Engineer: What is the target?

Analyst: It is the small subunit of exodeoxyribonuclease 7 from Actinomycetes, or possibly one domain of it.

Engineer: Here is the target sequence: MANETTSTPSETPDLSHLGYEQARDELMDVVRRLETGGLTLEESLAAWERGEALAKHCQAKLDGARARLDAAIGAGNGSGNGNSNGDEG

And the starting design, an 88-residue minibinder: SPMERALTEILEKLRGAKTSREFRRILSALLRLAEATGDPTVEVMALAAFLAVLGEKMLVENGAPEGDIRRAYERAARIIRDTIRALQ

Predicted complex (target, then binder):
């Protein structure tokens, strides 16, 4: 029965492993939970904060994809530019 | 554009919403609008604006300091403006 779960689970690393679609699906779930109601204030605040983190994560992923596209289009000068820099997002 | 007007109207209605039924209707409208854009950046930004307005309302409901409420409002307004710019 022992648990470490009583520790503060202020972990944002979960998001670093989520792909865009997974994060978007979770964002939708957060929005629907908050809309449905029935959460305590603490639960609502936690869900809202996670939703904001998910939204930022999604935006960073999309911004990274756009930056890679822009770099590929603008890199006509360098032949063989299979640039991988865009992964950082 | 028609899309920009629709987004603006949806998010203004969210600011006035007070019941779960109203929130559900507004969320459904937002999801339809987002699906119609076909642009995932706009979709995510619109959802972020929705969350920012929900956060503002939660702060109001719980008697948060006026400064925190004002910051939440300004954040939502910024996200809304950025979303509208992305539609252009």
């Amino acid at each position: 029965m022992a648990n470490e779960t009583t520790s503060t689970p202020s972990e944002t690393p979960d998001l670093s492993h989520l792909g865009y679609e997974q994060a978007r699906d979770e964002l939708m779930d957060v929005v629907r939970r908050l809309e449905t109601g029935g959460l305590t204030l603490e639960e609502s605040l936690a869900a809202w904060e996670r939703g904001e983190a998910l939204a930022k994560h999604c935006q960073a992923k999309l911004d990274g994809a756009r930056a890679r596209l822009d770099a590929a289009i603008g890199a006509g000068n360098g032949s063989g530019n299979g640039n991988s820099n865009g992964d950082e997002g | 554009s028609p899309m920009e007007r629709a987004l603006t109207e949806i998010l203004e209605k969210l600011r006035g919403a007070k019941t779960s039924r109203e929130f559900r209707r507004i969320l459904s409208a937002l999801l339809r609008l987002a699906e119609a854009t076909g642009d995932p950046t706009v979709e995510v930004m619109a959802l972020a604006a929705f969350l920012a307005v929900l956060g503002e309302k939660m702060l109001v409901e719980n008697g948060a300091p006026e400064g925190d409420i004002r910051r939440a409002y300004e954040r939502a307004a910024r996200i809304i403006r950025d979303t509208i710019r992305a539609l252009q």

Where does it sit?

Analyst: Mainly with its third helix along a helical, largely nonpolar target surface that includes Y20, L27, M28, V31, W48 and L62, bordered by charged R24 and E52. All structures and binding outcomes here are predicted, not measured.

Engineer: Does N62E make this a weaker binder?

Analyst: Yes, it is predicted to be weaker. The binder's N62, on helix 3, rests against target L41, and with glutamate there is no reliable model of the complex. A charge may be unwelcome beside that leucine. We keep the starting design.

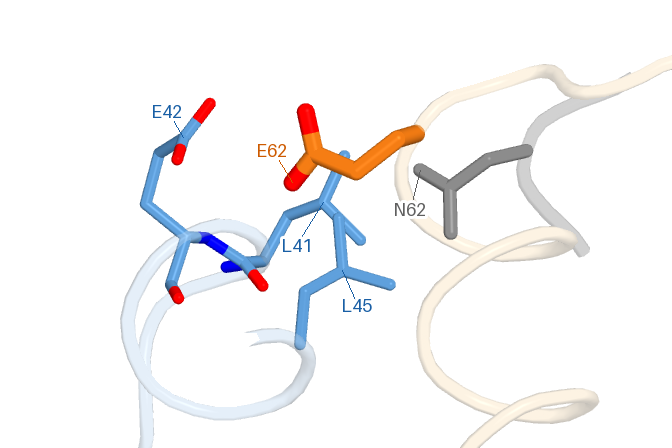
N62E laid onto the earlier pose near target L41, E42 and L45, with the old side chain gray, the new one orange and target residues blue. Only one of the repeated predictions is pictured each time, with dashes for its possible hydrogen bonds; the description keeps to bonds found in a majority of the models.

Engineer: Do R15A and A86R together improve affinity?

Analyst: Yes, predicted affinity improves, and this becomes the working design. Position 15, on helix 1, has no lasting target contact either way. On helix 4, A86 has none, but arginine reaches a salt bridge with target D63 and a backbone hydrogen bond with target R66. That may explain the gain, though neither change is tried alone.

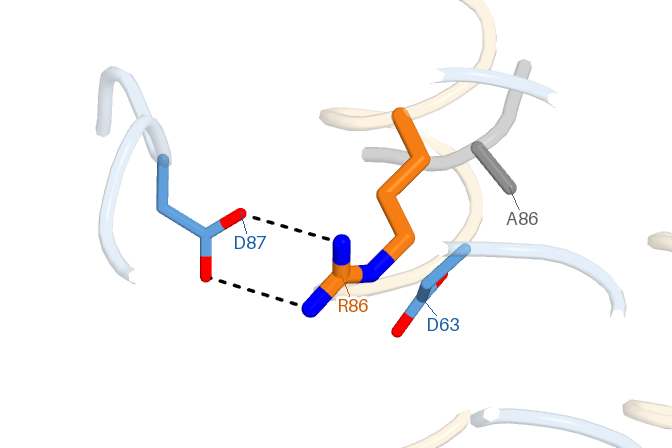
A86R, with the old binder laid onto the new pose, and target D63 and D87.

Engineer: Does V44I do anything to binding?

Analyst: Not really, it is computed to be neutral. V44, on helix 3, nestles against target Y20, C58 and L62. Isoleucine keeps these and also reaches R24 and Q59. The extra carbon seems to fit without adding anything useful, so valine stays.

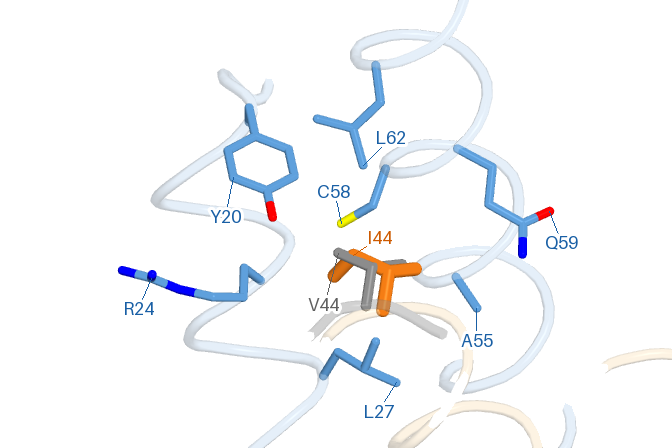
V44I among target Y20, R24, C58, Q59 and L62.

Engineer: True or false: with T41E, it no longer binds as well as the working design.

Analyst: False, it is predicted to bind better, and we carry E41 forward. Threonine, on helix 3, only grazes target L62. Glutamate lies against that leucine and hydrogen-bonds to target Q59, which apparently outweighs having the like charge of target D63 nearby.

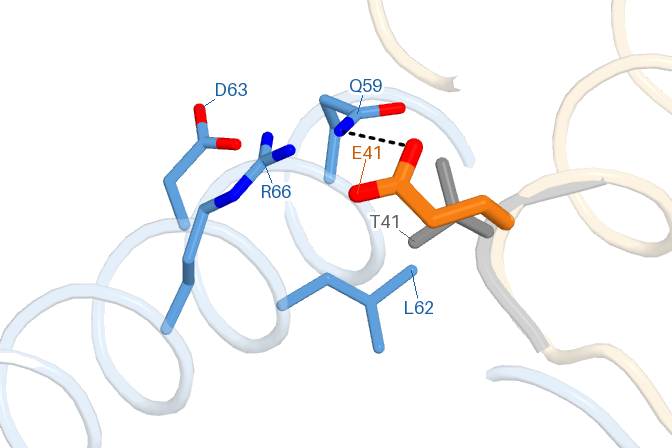
T41E with target Q59, L62, D63 and R66.

Engineer: Does E41D weaken it?

Analyst: Yes, the modelled binding is weaker. Aspartate loses the Q59 hydrogen bond and only brushes target L62 and R66. Binder V44 picks up Q59, but that is not enough. The charge is the same and the side chain a carbon shorter, so reach seems to matter. E41 stays.

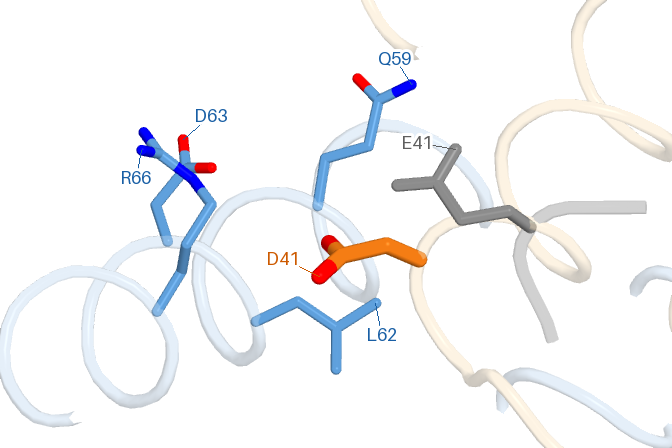
E41D with target Q59, L62, D63 and R66.

Engineer: Tell me whether L47P with A48V raises affinity.

Analyst: No, predicted affinity drops, so neither is kept. L47, in the middle of helix 3, covers target L27, M28 and V31, and proline gives up V31. Position 48 merely skims target A55 as either residue, while binder E43 gains a hydrogen bond to target Y20. Proline also disrupts helices, making it the likelier culprit, but the pair can't be separated.

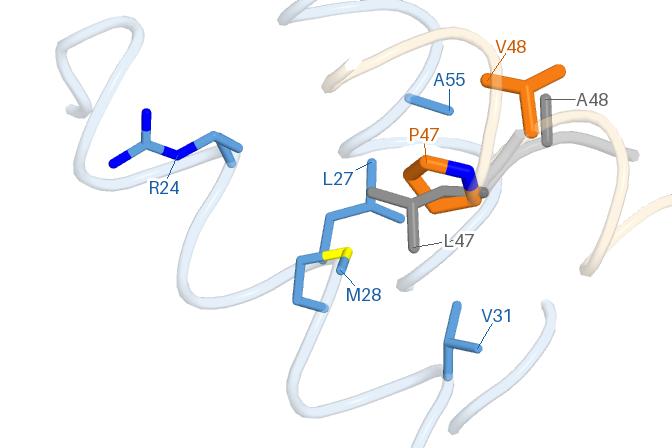
L47P and A48V with target L27, M28, V31 and A55.

Engineer: Do E41Q and E43S together have any effect?

Analyst: Yes, they weaken predicted binding, and we keep both glutamates. Q41 stays against target L62, with its hydrogen bond going to R66 instead of Q59. E43, also on helix 3, lies along target R24 and forms a salt bridge with it, whereas short, uncharged serine hardly reaches it. Binder L47 also slips off target V31. The lost salt bridge is a plausible cause, though either change could contribute.

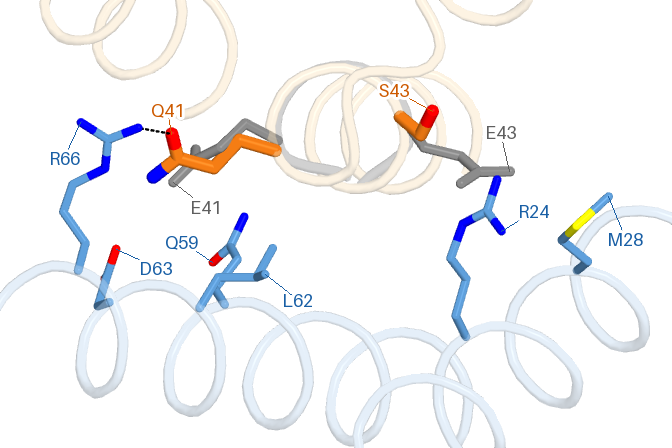
E41Q and E43S with target R24, Q59, L62 and R66.

Engineer: True or false: E43D with L47I binds less well than the working design.

Analyst: True, far less well in the prediction, and both are dropped. No dependable bound arrangement emerges, so there are no new contacts to read. Aspartate may be too short for target R24, and isoleucine, branched close to the backbone, may fit poorly against L27, M28 and V31. Even conservative changes can be costly in combination.

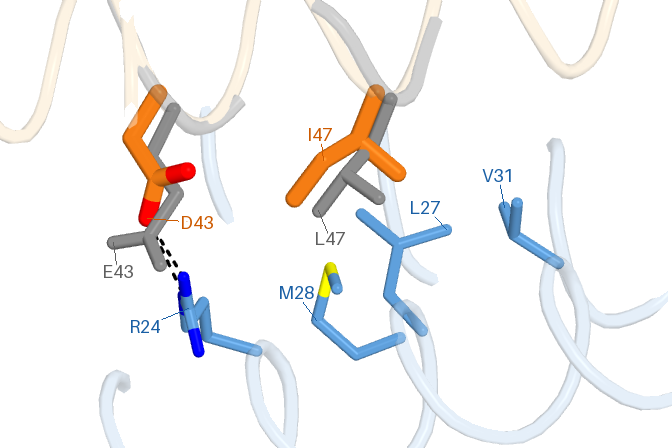
L47I and E43D with target R24, L27, M28 and V31.

Engineer: Is the binder weaker with L54F?

Analyst: No, it is predicted to be much stronger, and this is the new working design. L54, on helix 3, touches target V31, L34 and E35. Phenylalanine keeps L34 and turns to S44 and W48, so its ring probably fills the space beside the tryptophan better. Helix 2 also engages: binder L31 meets target R32 and E35, and the binder's own E35 meets target M28. Binder P40 leaves target Y20.

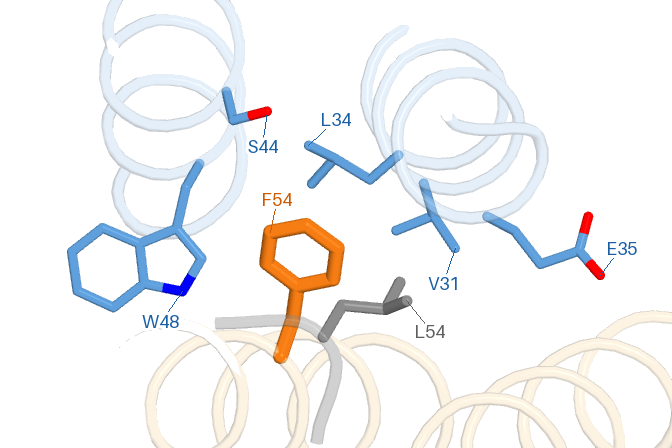
L54F among target V31, L34, E35, S44 and W48.

Engineer: Does M45H improve affinity?

Analyst: No, computed affinity holds steady, so methionine stays. M45, on helix 3, has only glancing contact with target Q59, while histidine hydrogen-bonds to it. Such a bond may do little more than replace one to water.

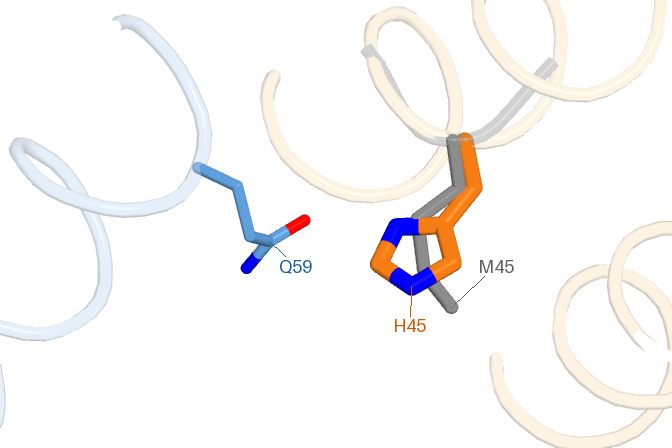
M45H beside target Q59.

Engineer: Does A52N matter at all?

Analyst: Yes, it greatly weakens predicted binding, so we keep alanine. A52, on helix 3, just brushes target E52, and asparagine only brushes that and W48. Elsewhere, binder P40, F54 and L59 gain contacts with target Y20, E35 and W48 respectively. But on helix 2, S28 loses a hydrogen bond to target E35, and L31 loses target R32 and E35. The larger side chain may shift how the binder sits, though its own contacts don't explain the loss.

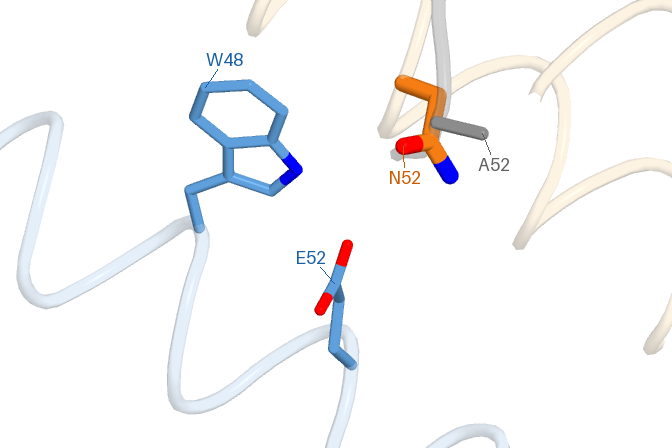
A52N with target W48 and E52.

Engineer: True or false: V44Y binds less well than the working design.

Analyst: True, it is predicted to be far weaker, with no convincing complex. The space among target Y20, C58 and L62 accepts valine or isoleucine, but a tyrosine ring is probably too bulky. Valine stays.

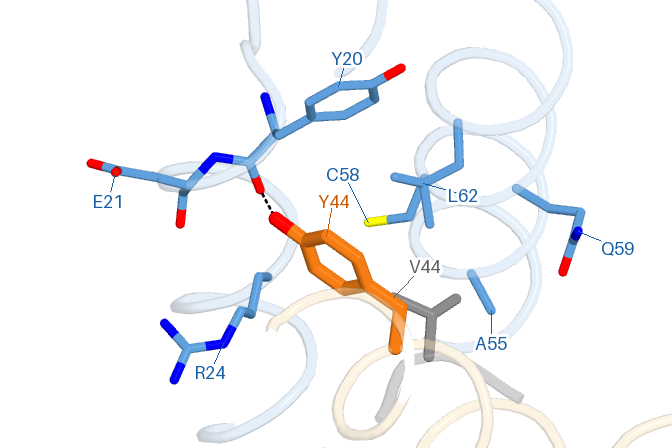
V44Y among target Y20, R24, C58, Q59 and L62.

Engineer: Do L31Y and R86D together make it weaker?

Analyst: Yes, much weaker as modelled, and neither is kept. The complex becomes too uncertain to read. Binder L31 lies against target R32 and E35, where tyrosine may crowd the interface. R86 has no lasting target contact in the working design by now, though aspartate reverses its charge. Either could be responsible.

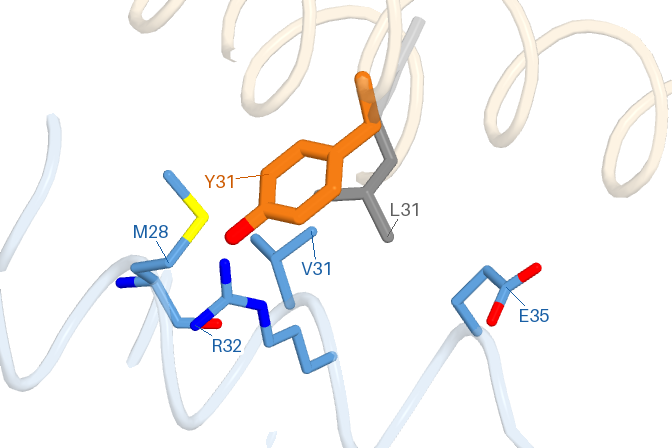
L31Y laid onto the earlier pose, with target M28, V31, R32 and E35.

Engineer: Tell me whether S28I improves affinity.

Analyst: No, predicted affinity is about the same. On helix 2, serine hydrogen-bonds to target E35, and isoleucine leans against it instead. The two kinds of contact seem to be a fair trade, and serine stays.

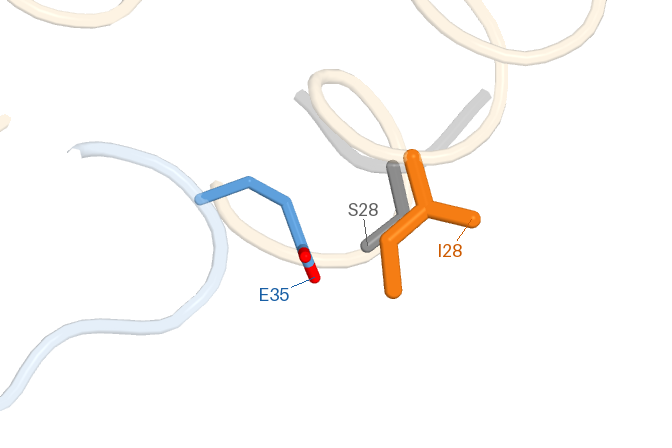
S28I beside target E35.

Engineer: Does F50Y do anything to binding?

Analyst: Not really, the prediction is neutral. F50, on helix 3, sits against target V31, L34 and E35. Tyrosine adds hydrogen bonding to the side chain and backbone of E35 but loses L34, and binder L31 loses target R32. Gains and losses may cancel, so we keep phenylalanine.

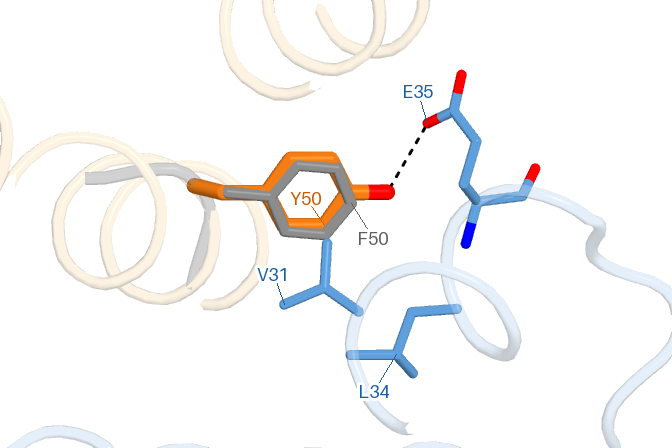
F50Y with target V31, L34 and E35.

Engineer: True or false: E41Q with A52Y falls short of the working design.

Analyst: True, its predicted binding is far weaker, and both are dropped. By now E41 rests on target L62 and forms a salt bridge with R66, while glutamine only hydrogen-bonds to Q59. Y52 finds no lasting target contact. Binder P40 regains target Y20, but L51 loses target E52 and F54 loses W48. This fits position 52 needing to stay small, though E41Q may share the blame.

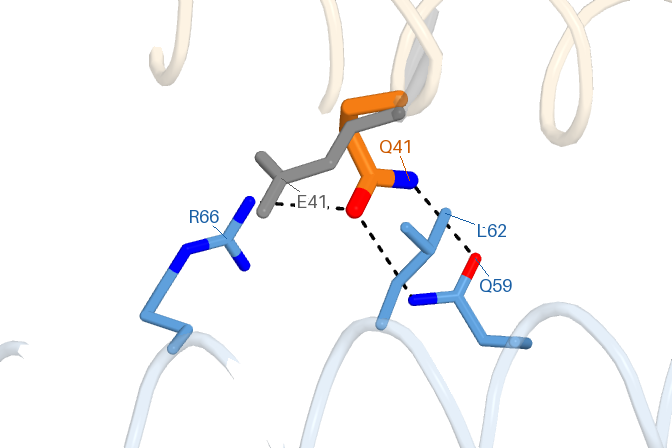
E41Q with target Q59, L62 and R66.

Engineer: Which design is best overall?

Analyst: The one with R15A, T41E, L54F and A86R, predicted to bind far better than the start, with a confidently modelled interface: SPMERALTEILEKLAGAKTSREFRRILSALLRLAEATGDPEVEVMALAAFLAVFGEKMLVENGAPEGDIRRAYERAARIIRDTIRRLQ

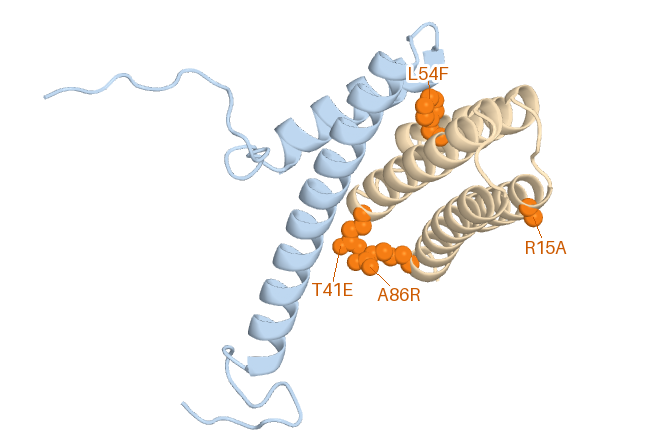
The whole final complex, target pale blue and binder pale orange, with side chains that differ from the start as orange spheres.

Engineer: So what does this target want from a binder?

Analyst: The predictions favor a nonpolar stripe along helix 3. It needs a compact side chain at 44 against target Y20, C58 and L62, leucine at 47 over target L27, M28 and V31, and an aromatic ring at 50. Phenylalanine at 54, against target L34, S44 and W48, gives the clearest gain. Binder L51 and M58 also meet that tryptophan, though neither is varied.

Around the stripe, they favor long acidic side chains at 41 and 43, facing target R66 and R24. Binder R75 pairs with target E52, and helix 2 adds S28, L31 and E35 against target M28, R32 and E35.

They disfavor tyrosine at 44, aspartate at 41, glutamate at 62 and enlarging A52. Replacing E43, L47 or L31 also looks risky, though that evidence comes only from paired changes. Extra hydrogen bonds from 45 or 50 bring no predicted gain.